# Fitting a helical minibinder to a DUF1893 protein

How can a small helical protein grip a surface where greasy side chains lie among charged groups and exposed backbone? It has to cover the nonpolar patches without stranding polar atoms that would otherwise bond to water. A site of strands and loops on a bacterial DUF1893 domain-containing protein poses this problem. All structures and outcomes here are computed predictions, with no experimental confirmation.

Target sequence: MNDLEQAKTLLQSGGYSCVLCKGERTHTSTERGVLPLVRILSENTHLSGFSAADRIVGKAAALLFCLIGVKEVYAPVMSRAAVEVLSAHGILSSYDTTVETIVNREGTGACPMEQAVRELDQPEAALEAVKRTLAELAKRKEGSLQ

Starting binder, 67 residues: QSPRKEMIQRFQAASPEERAEAVRALRAYVENGSEEALRTIRRRLGPLLDREELEQGARAFADTYFR

Binder helix 1 lies along target Asp96, Thr97, Val99 and Val103. Helix 2 meets the target loop from Arg105 to Thr108, while helix 4 and the tail reach target Arg55 and Ile56. Each design is made from, and compared with, the parent sequence, meaning the best so far.

## D63Y+F66Y

What do two tyrosines in helix 4 achieve?

Predicted binding is reduced, and neither swap is kept. In the parent sequence, Asp63 only grazes target Arg55, and Phe66 target Arg105. Such slight contacts do not explain why the new design has no reliable placement.

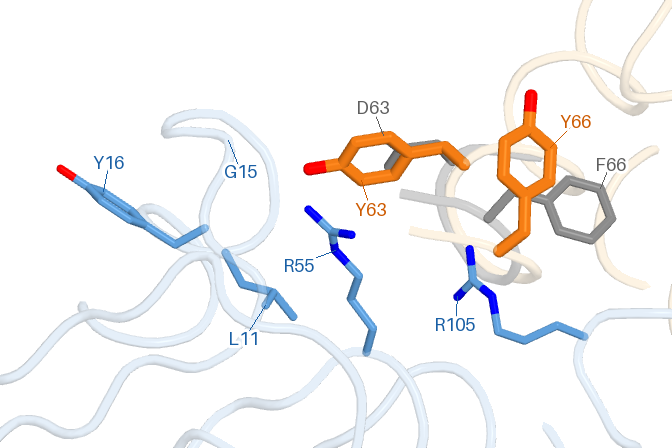
D63Y+F66Y overlaid on the parent pose near target Arg55 and Arg105, with old side chains gray, new ones orange and target residues blue. Only one of the repeated predictions is pictured each time, with dashes for its possible hydrogen bonds; the discussion ignores those that don't recur across predictions.

## Q12S+R19Y

How does a shorter side chain in helix 1 combine with a ring in helix 2?

The design ranks far worse and is dropped. Binder Gln12 and Arg19 originally hydrogen-bond to the backbone of target Thr101 and Gly107, respectively. Serine may be too short and tyrosine too rigid to do the same, though the new pose is too uncertain to tell.

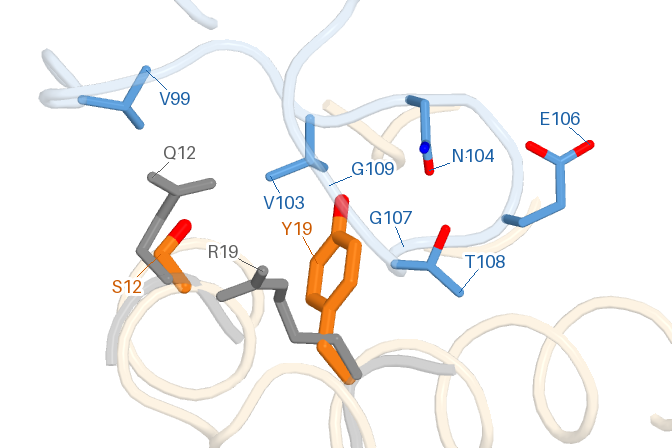
Q12S+R19Y overlaid on the parent pose near target Val99, Val103 and Gly107.

## Q1Y+R19P+T64L

What follows from an N-terminal tyrosine, a proline in helix 2 and a leucine in helix 4?

Together they are predicted to be very damaging, leaving no dependable pose. Proline cannot reproduce the bond from binder Arg19 to target Gly107, and it may distort the helix. The effects of the other swaps cannot be separated out, and all are discarded.

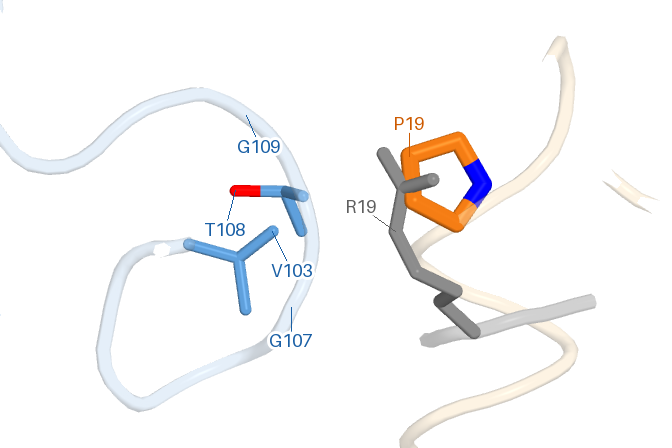
R19P beside target Val103, Gly107 and Thr108.

## Q1N+R19A+A20L

Does helix 2 suit an alanine and leucine pair, with asparagine starting the chain?

Predicted binding is sharply reduced, so the parent sequence stands. Alanine lacks the reach of binder Arg19, and leucine may crowd the target loop that binder Ala20 just brushes. No trustworthy pose is available to check either idea.

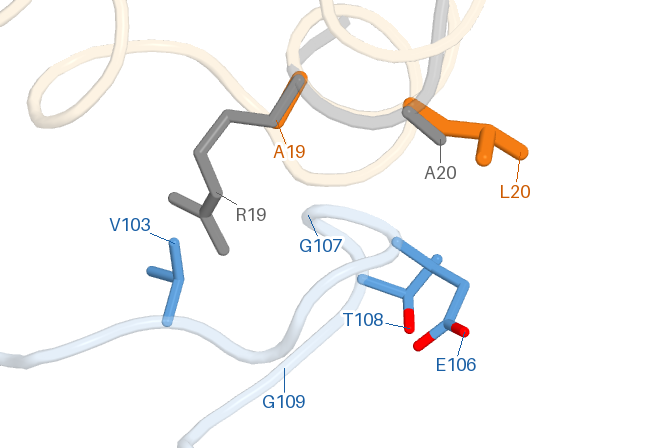
R19A+A20L overlaid on the parent pose near target Glu106, Gly107 and Thr108.

## L26V+T64I

What if a helix 2 leucine shrinks and a helix 4 threonine becomes isoleucine?

This design ranks far better and becomes the parent sequence. Binder Thr64 rests against target Ile56, whereas Ile64 reaches both Ile56 and Val77. Trading a hydroxyl for hydrocarbon plausibly suits this nonpolar patch. Binder position 26 makes no lasting target contact in either form, but could contribute through the fold.

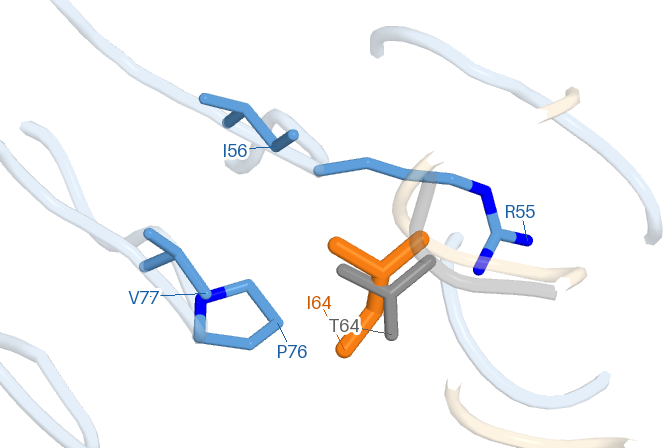
T64I among target Arg55, Ile56, Pro76 and Val77.

## I8V+F66L

How do smaller hydrophobic residues fare in helices 1 and 4?

Predicted binding is improved, and both swaps carry forward. Binder Ile8 touches target Val77 in the parent sequence, while Val8 touches Val77 and Thr97. The backbone of binder Leu66 gains a hydrogen bond to target Arg105.

Elsewhere, target Asp96 exchanges its salt bridge with binder Arg4 for a hydrogen bond with Ser2, and binder Ile64 leaves target Ile56. The smaller side chains may let the helices settle differently, though neither earns the credit alone.

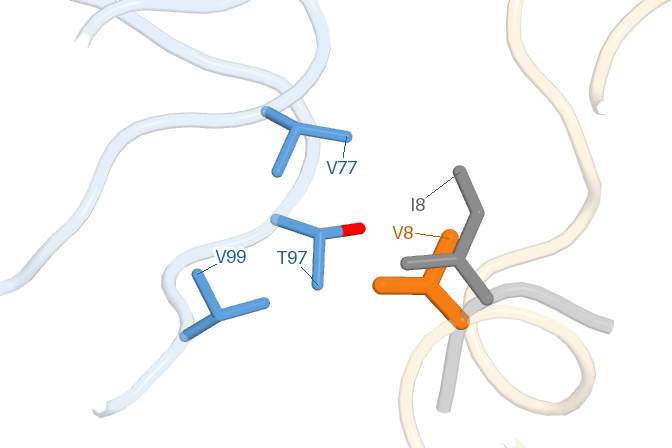
I8V beside target Val77, Thr97 and Val99.

## Q9L+V23D+R67S

What comes of leucine in helix 1, aspartate in helix 2 and serine at the tail?

The combination is predicted to be very harmful and is rejected. Binder Val23 lies against target Glu106, so aspartate there could be repelled. Serine also removes the long side chain with which binder Arg67 bonds to the backbone of target Gly15. Both explanations are tentative, as the design cannot be placed reliably.

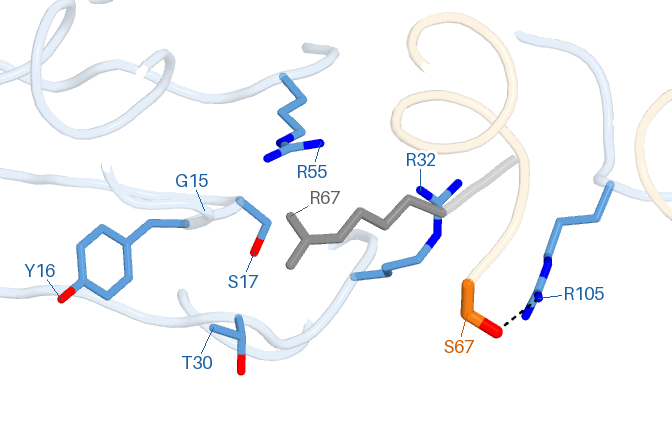
R67S near target Gly15, Arg32, Arg55 and Arg105.

## V8Y+R19V

Can helix 1 take a tyrosine while helix 2 takes a valine?

The design ranks far worse, with no convincing pose, and is set aside. Tyrosine may be too bulky for the space binder Val8 occupies against target Val77 and Thr97. Valine, meanwhile, cannot supply the side-chain hydrogen bond of binder Arg19.

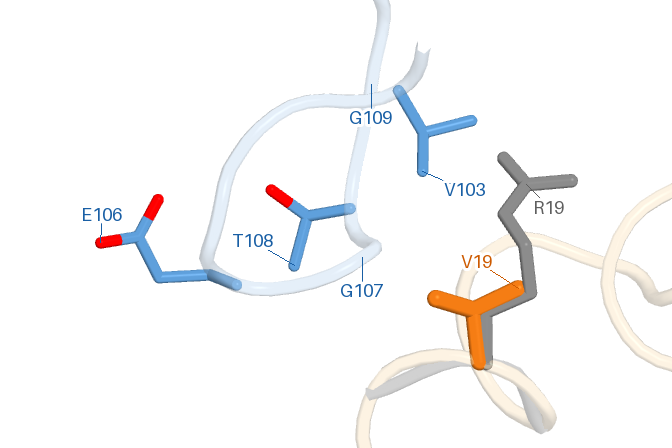
R19V overlaid on the parent pose near target Val103 and Gly107.

## Q12R+R19A

What happens when helix 1 gains an arginine and helix 2 gives one up?

Predicted binding is greatly reduced, and the parent sequence stays. Net charge is preserved, yet the binder's placement becomes uncertain. This suggests that the specific bonds to target Thr101 and Gly107 matter more than overall charge.

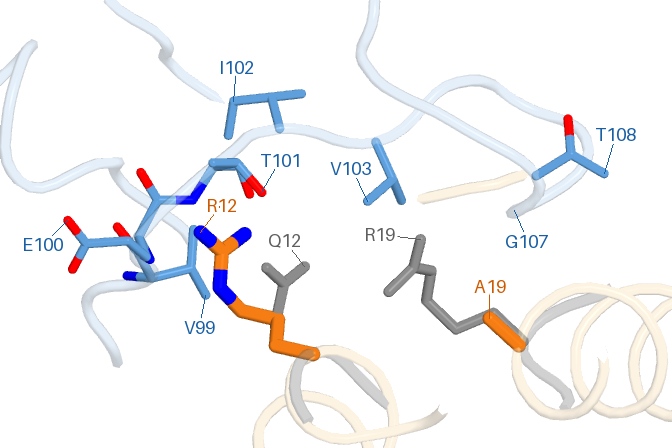
Q12R+R19A overlaid on the parent pose near target Val99, Thr101 and Gly107.

## Q12E+I64V

Do close chemical relatives in helices 1 and 4 make a difference?

They are predicted to be highly damaging and are not retained. Unlike binder Gln12, charged glutamate cannot donate a hydrogen bond to the target backbone. Valine also trims binder Ile64, which leans on target Arg55, Pro76 and Val77. Either could account for the lack of a settled pose.

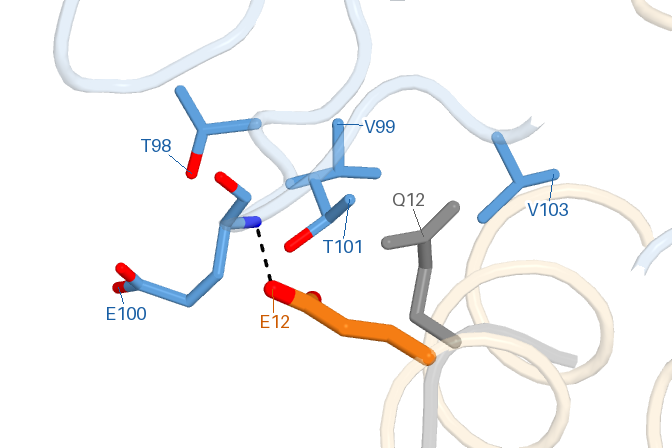
Q12E beside target Val99, Glu100 and Thr101.

## E21A+Y65M

What is the effect of alanine in helix 2 with methionine in helix 4?

This pair ranks far worse and is dropped. Binder Tyr65 spans target Ile56 and Val77, but Met65 keeps only Val77, suggesting that the broad ring covers the patch better. Binder position 21 stays off the interface, and target Asp96 switches from binder Ser2 back to Arg4.

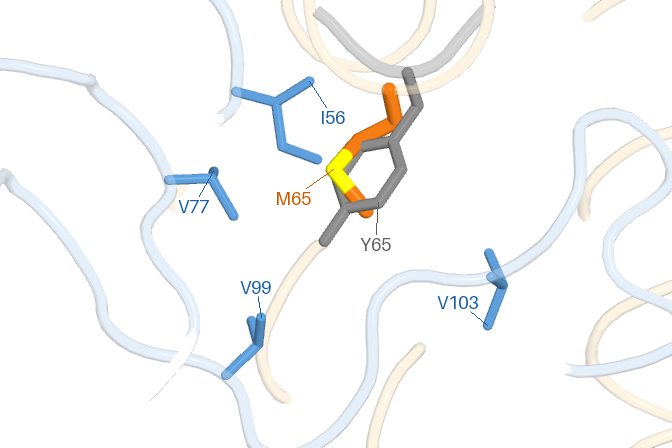
Y65M among target Ile56, Val77, Val99 and Val103.

## Q12M+Y65M

How does a methionine in each of helices 1 and 4 perform?

Predicted binding is reduced, so neither is adopted. Binder Met12 keeps glutamine's contact with target Val99 but forfeits the bond to Thr101. Met65 again misses target Ile56, and binder Val8 slips off target Thr97. Any of these losses could contribute.

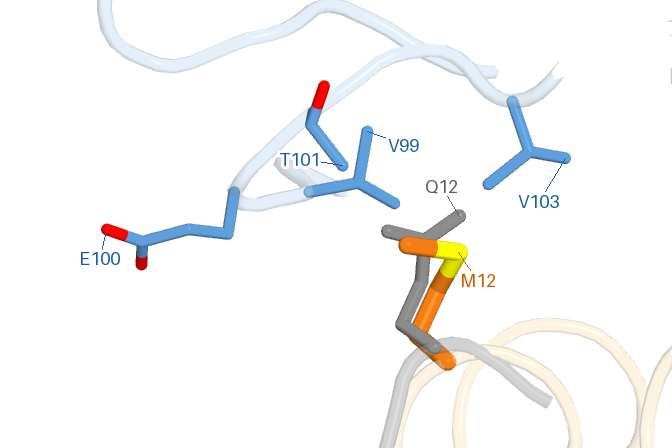
Q12M beside target Val99, Thr101 and Val103.

## Q12M+A37G

And if methionine in helix 1 comes with glycine in helix 3?

The design ranks worse and is discarded. Binder Met12 again touches target Val99 without the Thr101 bond. Binder position 37 has no stable target contact, but glycine tends to loosen helices and could carry an indirect cost.

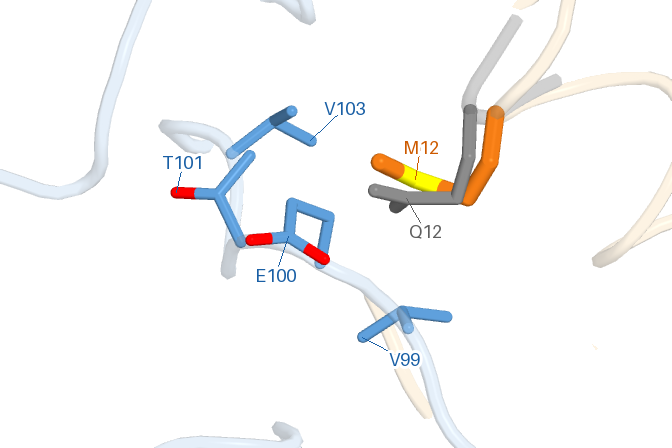
Q12M with target Val99, Glu100, Thr101 and Val103.

## Q12M+T40E

What about pairing that methionine with glutamate in helix 3?

The swaps are predicted to be harmful, and the parent sequence remains. Binder Met12 now lies against target Val99, Thr101 and Val103, while position 40 stays out of contact. The wider packing apparently fails to offset other changes, which include lost hydrogen bonds to target Thr101 and Asp96.

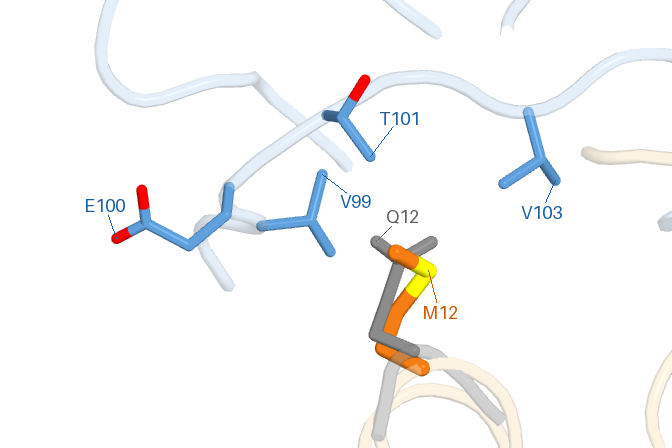
Q12M near target Val99, Thr101 and Val103.

## Q12M+I41V+Y65M

How do both methionines behave alongside a valine in helix 3?

Predicted binding is strongly reduced, and the design is abandoned. It has no credible pose, perhaps because it gives up both the amide of binder Gln12 and the ring of Tyr65. Binder Ile41 does not engage the target, but shortening it might weaken the fold.

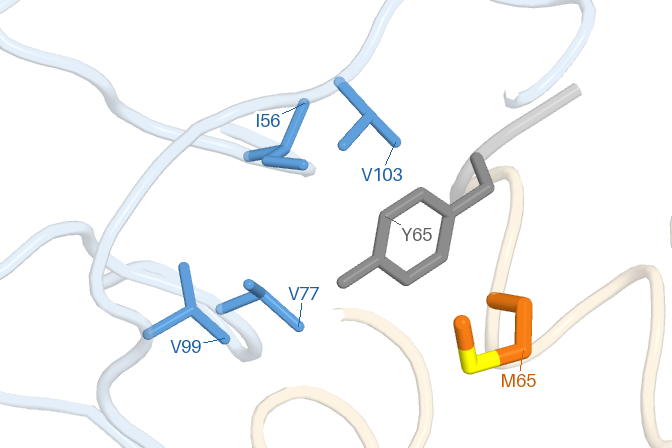
Y65M overlaid on the parent pose near target Ile56 and Val77.

## Q12M+E21A+L48T

Where does the helix 1 methionine lead with alanine in helix 2 and threonine in a loop?

The result ranks worse and is not kept. Binder Met12 contacts target Val99 and Val103 without the Thr101 bond, and binder Pro16 loses target Thr108. Neither companion swap touches the target consistently, so the cause is unresolved.

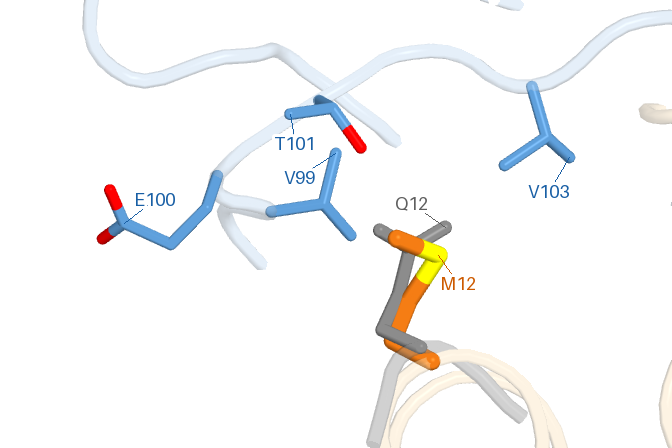
Q12M alongside target Val99, Glu100 and Val103.

## Q1H+L66Y

What do an N-terminal histidine and a tyrosine at the end of helix 4 bring?

They are predicted to be very harmful, leaving the parent sequence in place. Binder Tyr66 rests on target Arg105 but lacks the backbone hydrogen bond of Leu66, and His1 finds no steady partner. Binder Ser2 and Val8 also lose target Asp96 and Thr97, respectively, so the binder may sit differently.

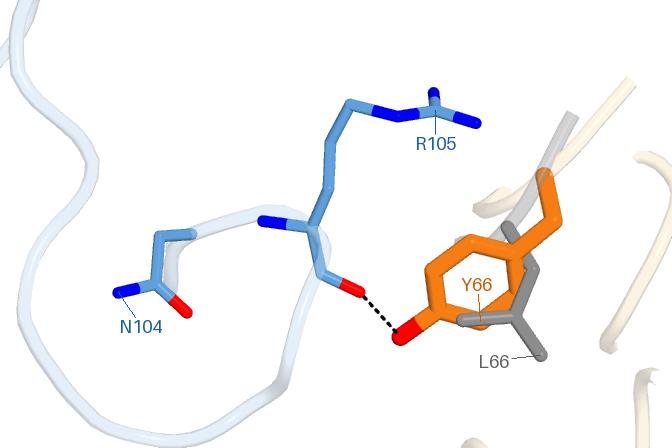
L66Y beside target Asn104 and Arg105.

## R4L+Q12M+E52A

What if helix 1 takes both leucine and methionine, and helix 4 an alanine?

The trio is predicted to be advantageous and enters the parent sequence. Binder Met12 trades the bond to target Thr101 for packing across Val99 and Val103, and binder Ile64 regains target Ile56. Leu4 only skims target Pro76 and Asp96, Ala52 makes no steady contact, and binder Ser2 lets go of Asp96.

Every earlier Met12 design with a reliable pose forms a salt bridge between binder Arg4 and target Asp96, which leucine cannot make. Removing that option may allow a better fit, but no design isolates R4L from E52A.

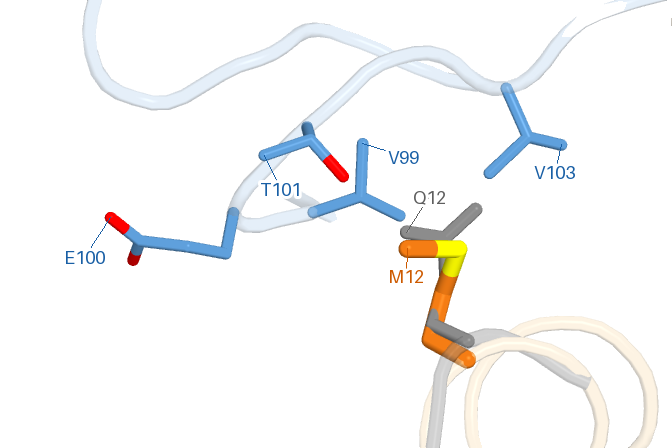
Q12M next to target Val99, Thr101 and Val103.

## Q9N+R19Y

How does asparagine in helix 1 work with tyrosine in helix 2?

The design ranks far worse and is rejected. Binder Gln9 scarcely reaches target Thr97, so losing the bond from binder Arg19 to target Gly107 is the likelier reason that no clear pose emerges.

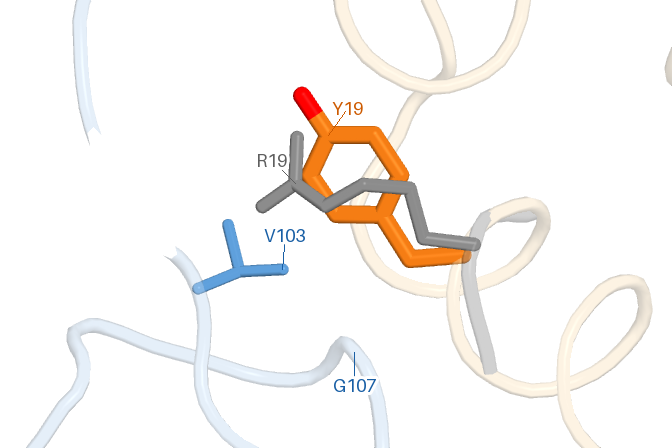
R19Y overlaid on the parent pose near target Val103 and Gly107.

## The resulting binder

Which design ranks best overall?

It carries R4L+I8V+Q12M+L26V+E52A+T64I+F66L, ranks far better than the start and has a confidently predicted interface.

Final sequence: QSPLKEMVQRFMAASPEERAEAVRAVRAYVENGSEEALRTIRRRLGPLLDRAELEQGARAFADIYLR

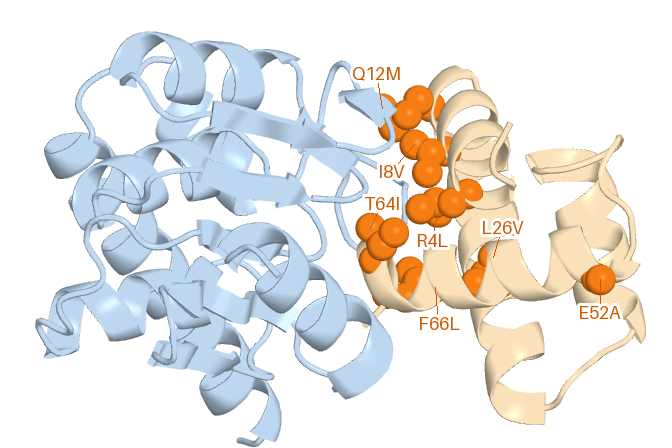
The whole final complex, with the target pale blue, the binder pale orange and side chains that differ from the start as orange spheres.

## What does this target want from a binder?

The predictions favor hydrophobic cover for target Ile56, Pro76 and Val77, supplied by binder Ile64 and the ring of Tyr65. Along helix 1, they favor a compact Val8 against target Val77 and Thr97, with binder Lys5 on Thr97 and Phe11 on target Val103. Binder position 12 seems to suit a long, uncharged side chain over target Val99, although methionine comes out ahead of glutamine only alongside R4L+E52A.

The target loop appears to want hydrogen-bond donors for its backbone: binder Arg19 reaches Gly107, and the untested Arg27 reaches Arg105. Binder Pro16 and Val23 add packing against target Thr108 and Glu106.

The predictions argue most consistently against replacing binder Arg19, since every design that does so ranks far worse. They also disfavor designs with methionine at binder position 65, tyrosine at 8 or 66, aspartate at 23, or serine or a charged residue at 12. Because these swaps always come with others, each preference remains an inference.